A lone phenylalanine, the only aromatic residue in the site, sits on a strand of our target, a CP-type G domain-containing protein. Around it, helices and loops present a mix of aliphatic and charged side chains, many of them lysines.

Target sequence: MAQFWRHVNIVLTKADLIIEVLDARMIEESRNKEIEYKIIERGKKILYVITKCDLVNLAQIKQAQKTLKPSVFISSTEKLGTTILKKKIMEISHGEKITVGVVGYPNVGKSSLINALSGRSSARTSSESGFTKGMQNVRVNNKILLIDTPGVFTTEDETEYKYVKLGSIDYAKVKDPETAALQLIQEKTDEIKKIYKVTGDDEEEILNQLAILFNKIGKGNKPDLDATSRLLLREWQTGKMKKAYGNKEK

The starting design is a 67-residue minibinder: QEFNDIATLKRLIAEAMKEGDYSDIIAETFAIGAEDDEDDDDDSKEQTEWLRLFHALRAIRERQRQQ

This is the structural model for those sequences.
């Protein structure tokens, strides 16, 4: 969590352009709108690179083209569309040298994209500071430098929350329910405060209040945050939270 | 093979058309979203043509595989 935002801030400082890598099969699920907001807030540009276009039908691609701009589509297999991508990057830079940050969830094709842009073997330069450990510069050509951002989006924490939110993973099978519940609270703070009559804006404080409300107090009068988190996710996933309080804001 | 440019895709489709009639696939692929093409800038037009040719070739290859 803290390392995630540290890496994001480093990329936003160093890069002139951010490529957000999306999976054509799961475009909205592979977006991180919080990062997109931060990119725009910092005055940086976004280029959406939508991978795996060979795995969806053309109608889906044409629909996405209307809503995601600027964007470039590439295939799951090698180098299909990379010439168009390089051209678009140079258009955005007006022909000047450019540093491009690459962000995206695991398994959307980010590594394949980076390898395709740099060729089968390219000179990589390692980060020089401990805070940037695991981030690497990848030279594409004399004008384009990529910042590869390993660990910016983690699979275990954010993937579980998104899958719980979509009903794809049972709340009882979540490996880290506390992290998923904190993310739910962060996204739905106002609704949770209204429904459960809790206060504050700190997700951890809100979760502690929910522990009391849900009567999930363990030995030593300590909150059982794992049980609290699972119950919150259950109520959200099943919709019982709305029914139990009889009020839906919109 | 590398499908990185429009000329290569056109050549591969032409070669496939010597082996069978796939004009129905071509027509369907190029009809999808055609009303949206009028709003495309020059770079979008190039990517749209690439996408259509790529999907047409994929559909032709799949039909060939089923036979």
């Amino acid at each position: 969590m803290a390392q995630f935002w540290r890496h994001v801030n480093i990329v936003l400082t160093k890069a002139d352009l951010i490529i957000e890598v999306l999976d054509a099969r799961m475009i909205e699920e592979s977006r991180n709108k919080e990062i997109e907001y931060k990119i725009i807030e910092r005055g940086k540009k976004i280029l959406y690179v939508i991978t795996k276009c060979d795995l969806v039908n053309l109608a889906q691609i044409k629909q996405a083209q209307k809503t995601l701009k600027p964007s470039v589509f590439i295939s799951s297999t090698e180098k299909l569309g990379t010439t168009i991508l390089k051209k678009k990057i140079m258009e955005i830079s007006h022909g000047e040298k450019i540093t491009v940050g690459v962000v995206g969830y695991p398994n959307v094709g980010k590594s394949s994209l980076i390898n395709a842009l740099s060729g089968r073997s390219s000179a990589r330069t390692s980060s020089e500071s401990g805070f940037t450990k695991g981030m690497q510069n990848v030279r594409v050509n004399n004008k384009i430098l990529l910042i590869d951002t390993p660990g910016v989006f983690t699979t275990e924490d954010e993937t579980e929350y998104k899958y719980v939110k979509l009903g794809s993973i049972d709340y009882a099978k979540v490996k880290d329910p506390e992290t998923a519940a904190l993310q739910l609270i962060q996204e739905k703070t106002d609704e949770i405060k209204k429904i459960y009559k809790v206060t504050g804006d700190d997700e951890e404080e809100i979760l502690n209040q929910l522990a009391i409300l849900f009567n999930k107090i363990g030995k030593g009068n300590k909150p059982d945050l794992d049980a609290t988190s699972r119950l919150l996710l259950r109520e959200w996933q099943t919709g019982k939270m709305k029914k139990a309080y009889g009020n839906k804001e919109k | 093979q590398e499908f990185n440019d429009i000329a290569t895709l056109k050549r591969l489709i032409a070669e496939a058309m010597k082996e069978g009639d796939y004009s129905d696939i071509i027509a369907e692929t190029f009809a999808i979203g055609a009303e949206d093409d009028e709003d495309d800038d020059d770079d979008s037009k190039e990517q749209t043509e690439w996408l259509r040719l790529f999907h047409a070739l994929r559909a032709i290859r799949e039909r060939q595989r089923q036979q």

Every structure and every effect on binding here comes from a computer prediction, and none is measured.

## Round 1: N4W+D40E

Variant N4W+D40E shows no predicted change in affinity relative to the start. Binder loop residue N4 grazes the target from K79 to T83, whereas tryptophan finds no lasting partner, although binder F3 gains contact with target K79. At binder loop position 40, glutamate keeps aspartate's charge and its salt bridge to target K62. The starting design remains the current lead.

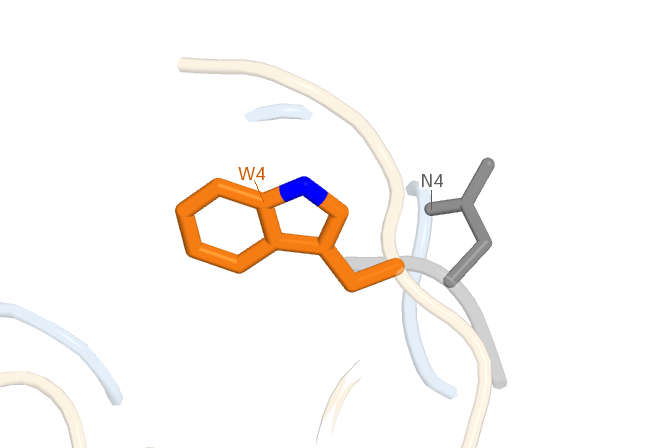
N4W, with the old binder laid onto the new pose, the old side chain gray and the new one orange; target residues, otherwise blue, are too distant to appear. Each close-up shows one of several predicted models, with close polar atoms joined by dashes; the text goes by what most predictions agree on, which may be fewer bonds.

## Round 2: E2D

E2D on this target is a probable wash. Neither acid makes a lasting target contact from this binder loop position, so shortening the side chain has little to disturb. We set the mutation aside.

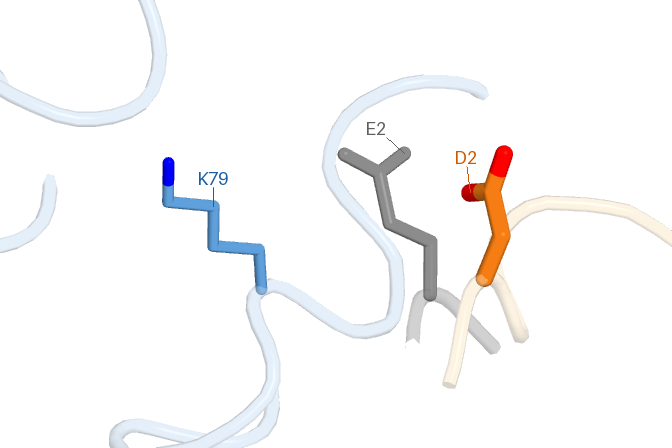
E2D, shown with target K79.

## Round 3: D36E

The prediction is that D36E leaves binding unchanged. In binder helix 3, either acid lies against target K66 and forms a salt bridge with it. The flexible lysine presumably accommodates the extra methylene, and the current lead stands.

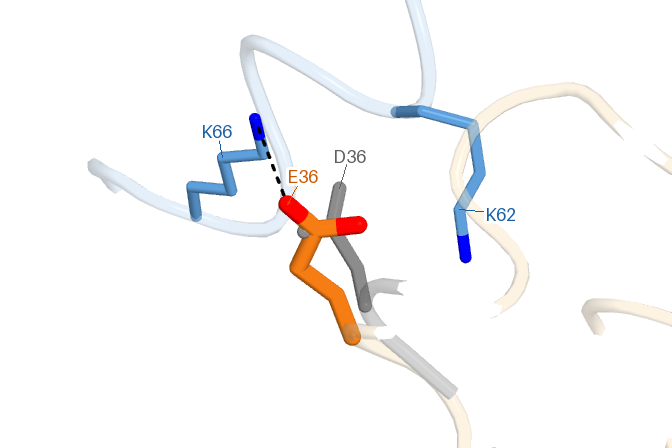
D36E, shown with target K62 and K66.

## Round 4: D43Q+F54D

With D43Q+F54D, the binder is predicted to hold the target about as tightly. Both positions lie in binder helix 4. Glutamine at 43 removes a negative charge near target E91 and rests against target K87. Binder F54 lies against target D54 and L80, while its aspartate replacement only brushes L80.

Elsewhere, binder N4 gains contact with target L80, and binder R58 trades its hydrogen bond to the backbone of target D54 for packing. Gains and losses may cancel, but we cannot separate them. Neither mutation is kept.

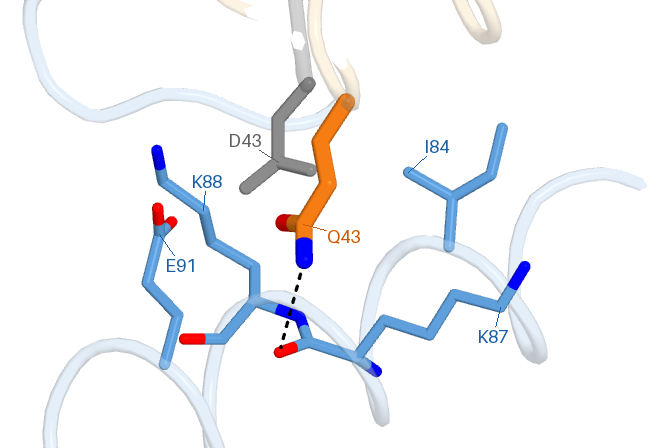
D43Q, shown with target I84, K87, K88 and E91.

## Round 5: F54N

Carrying F54N, the binder is expected to bind less readily, so the current lead stays. Asparagine removes the ring that meets target D54 and L80, and the variant cannot be placed reliably. Lost packing is a tempting explanation, yet aspartate also removes the ring and is tolerated alongside D43Q. The contacts do not settle this difference.

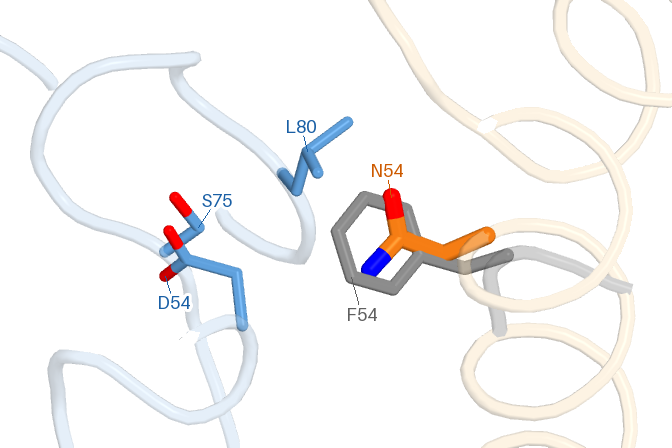
F54N, shown with target D54, S75 and L80.

## Round 6: L51K

The L51K substitution sharply reduces predicted affinity and is dropped. Leucine in binder helix 4 nestles against target I61, while the lysine variant has no dependable binding geometry. The likely cost is putting a charge against a nonpolar surface, where it must shed water.

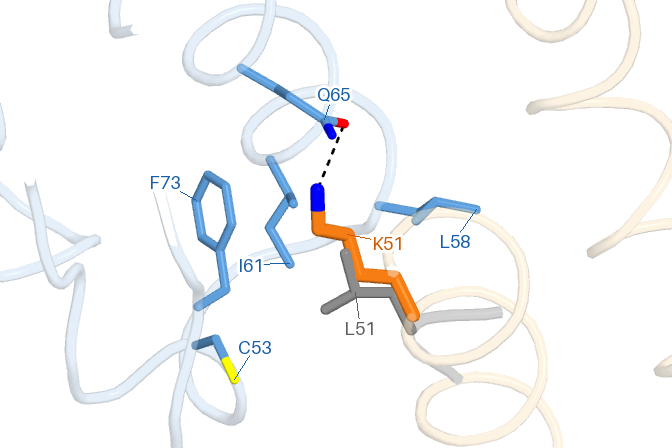
L51K, shown with target C53, L58, I61, Q65 and F73.

## Round 7: H55F

Variant H55F shows a computed gain in affinity. Histidine in binder helix 4 touches target N57, L58 and I61, and phenylalanine keeps these partners while reaching V56 too. A larger, less polar ring probably suits this mostly aliphatic patch better. The variant becomes the current lead.

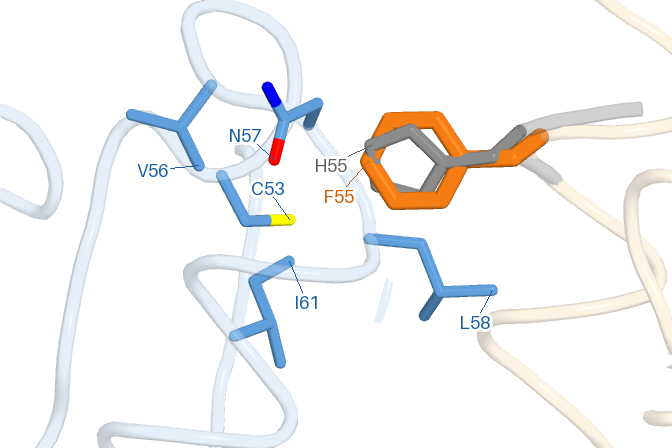
H55F, shown with target C53, V56, N57, L58 and I61.

## Round 8: E2S

E2S on this target is predicted to make no real difference. Binder E2 has no stable partner, and serine only skims target K79. Binder R58 gains a hydrogen bond to the backbone of target V56 without evident benefit, and we keep the current lead.

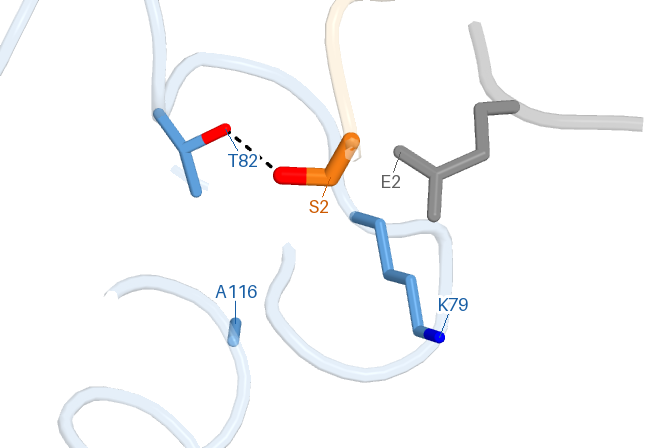
E2S, with the old binder laid onto the new pose, shown with target K79, T82 and A116.

## Round 9: L51D

The prediction is that L51D greatly weakens binding, so it is discarded. In the current lead, binder L51 contacts both I61 and F73 of the target; with aspartate, no trustworthy arrangement emerges. Charges of both signs fare badly here, which suggests that the position needs a hydrophobic side chain.

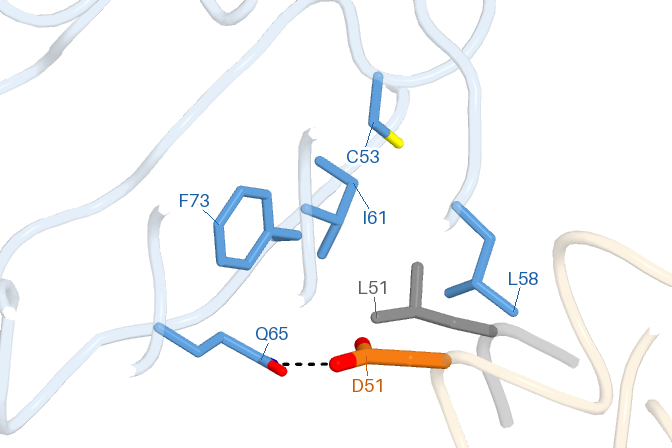
L51D, shown with target C53, L58, I61, Q65 and F73.

## Round 10: Q47H+F55R

With Q47H+F55R, the modelled binder holds the target far less tightly. Q47, in binder helix 4, touches target V72 and hydrogen-bonds to the backbone of S71 and F73, while binder F55 covers the patch around target L58. The variant's placement is uncertain. Histidine may miss the strand's backbone, and arginine may sit poorly on the aliphatic patch, but we cannot blame either alone. Both are left behind.

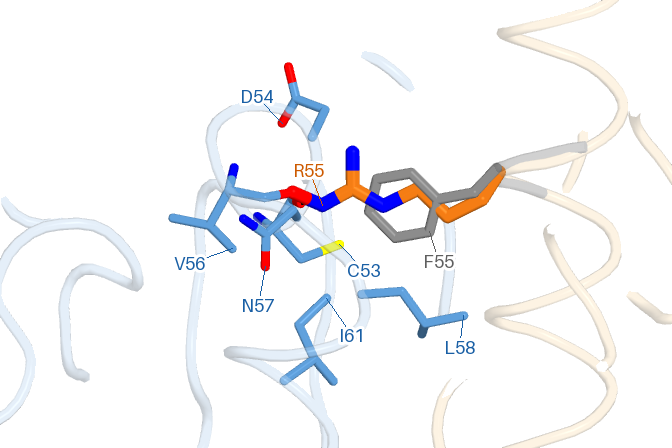
F55R, shown with target C53, D54, V56, N57, L58 and I61.

## Round 11: W50Q

Given W50Q, the binder is expected to bind more readily. Tryptophan in binder helix 4 lies across target L80, G81 and I84, and glutamine retains L80 and I84. Binder N4 gains a backbone-to-backbone hydrogen bond with target K79, and binder F3 and E46 now meet target E78 and I84, respectively. Binder Q47 loses its bond to target S71.

Removing bulk may let neighboring parts of the binder settle against the target. W50Q joins H55F in the current lead.

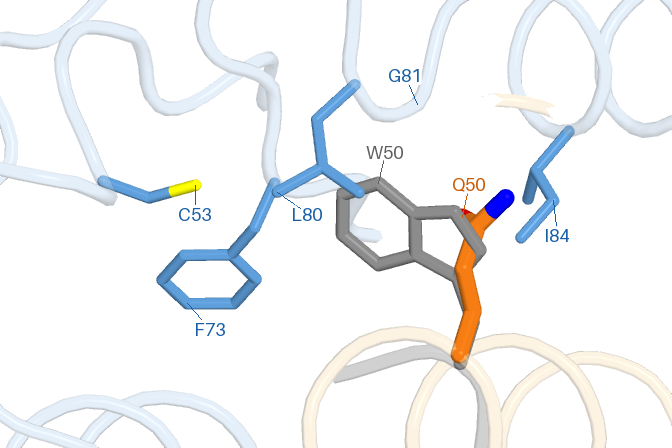
W50Q, shown with target C53, F73, L80, G81 and I84.

## Round 12: N4L

The N4L substitution is neutral for predicted affinity and is not kept. Binder N4 by now hydrogen-bonds to target K79, G81 and T82 and touches L80 and T83. Leucine, lacking the amide, retains only the main-chain bond to K79 and leans on target E78, which binder F3 releases. The contacts do not explain why losing those hydrogen bonds costs so little.

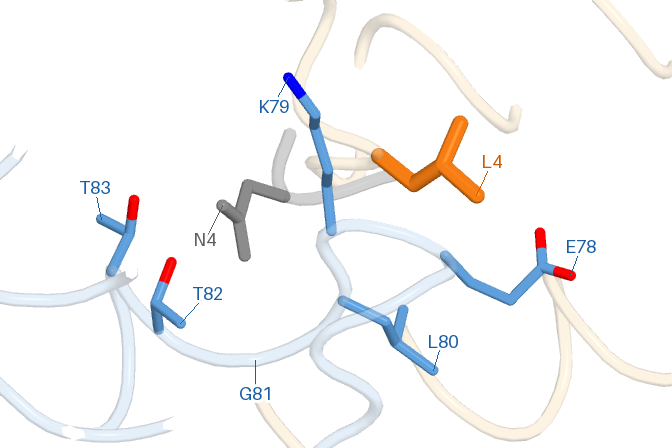
N4L, shown with the target stretch from E78 to T83.

## Round 13: D40L

Variant D40L shows a predicted gain in affinity and becomes the current lead. This binder loop position gives up its salt bridge to target K62, and leucine only grazes K62 and Q65. Binder T48 gains a hydrogen bond to target Q65, while binder Q50 loses touch with target I84.

Thinning the charge in a very acidic binder loop may help. That would fit the neutral result with N4W+D40E, which preserves the charge.

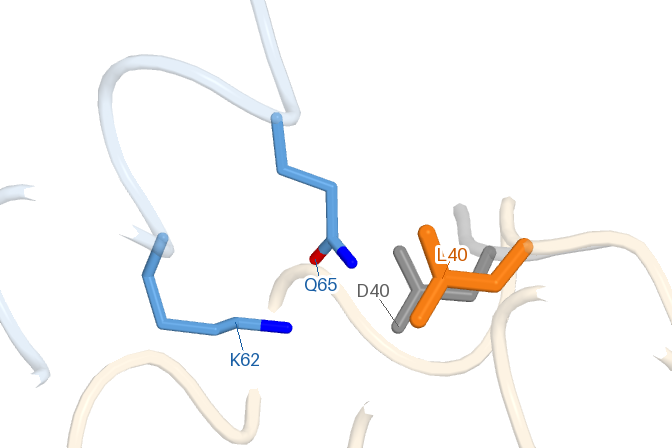
D40L, shown with target K62 and Q65.

## Round 14: Q47W

Q47W on this target is predicted to be a severe impairment. Binder Q47 lies against target V72, F73 and I84 and hydrogen-bonds to the F73 backbone. Tryptophan instead meets target L80, G81 and I84, and binder N4 loses its L80 contact and its side-chain bonds to target K79 and G81. The large ring seems both to abandon the strand and to disturb a neighboring contact. The current lead keeps glutamine.

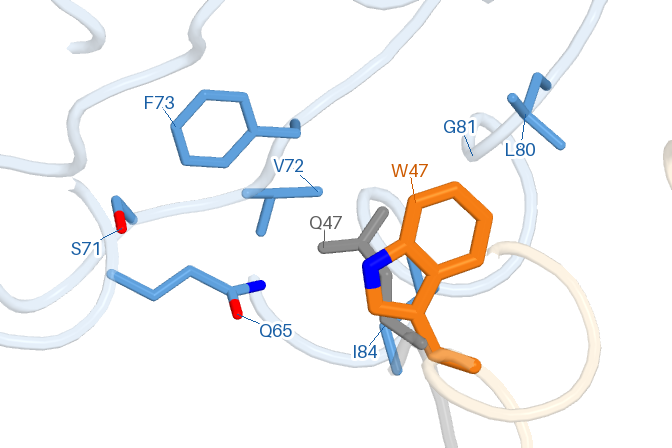
Q47W, shown with target residues including V72, F73, L80, G81 and I84.

## Round 15: E2D+F3I

The prediction is that E2D+F3I strengthens binding, and both mutations are kept. Where binder E2 only brushes target K79, aspartate fits against K79, L80 and T82. It hydrogen-bonds to the target backbone from G81 to T83 and to both threonine side chains, whose hydroxyls suit a carboxylate.

Binder position 3 moves from target E78 to K79, adding a main-chain hydrogen bond. Binder N4 gives up its L80 contact and side-chain bonds to target K79 and G81 but bonds to the E78 backbone, and binder L51 picks up target F73. E2D alone is neutral in the starting design, so this rearrangement may depend on F3I or on the other accumulated mutations.

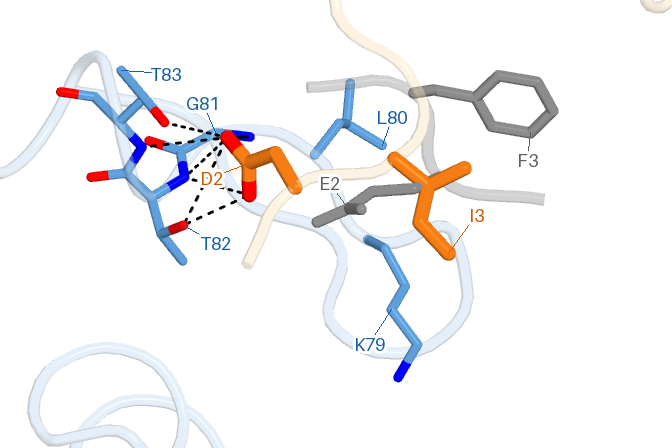
E2D+F3I, with the old binder laid onto the new pose, shown with target K79 through T83.

## The overall best design

The best design carries E2D+F3I+D40L+W50Q+H55F and is predicted to bind far better than the start.

Its sequence: QDINDIATLKRLIAEAMKEGDYSDIIAETFAIGAEDDEDLDDDSKEQTEQLRLFFALRAIRERQRQQ

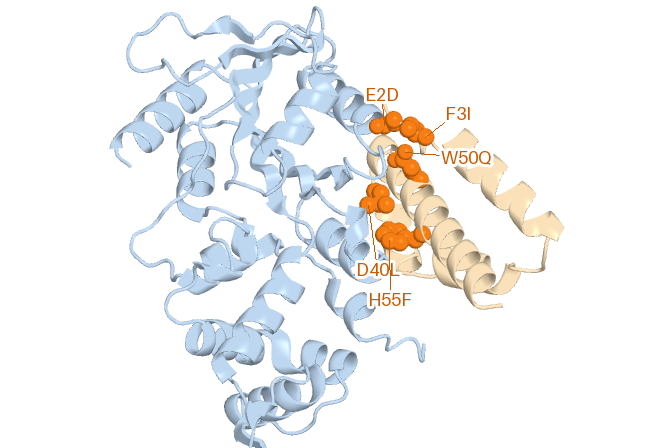
The whole final complex, with the target pale blue, the binder pale orange and side chains that differ from the start as orange spheres.

## What this target wants

The predictions favor an interface built on binder helix 4: leucine at 51 against target I61 and F73, phenylalanine at 55 over the patch around target L58, and glutamine at 47 bonded to the target strand. At binder position 50 they prefer glutamine to tryptophan, and at 54 phenylalanine to asparagine.

Around this core, they favor binder D2 and I3 together along target K79 to T83, and leucine over aspartate at binder position 40. Binder acids D36, D37, D41 and E46 pair with target lysines, though their individual worth is not established. The changes to avoid are a charge at binder position 51, tryptophan at 47, and the combination Q47H+F55R.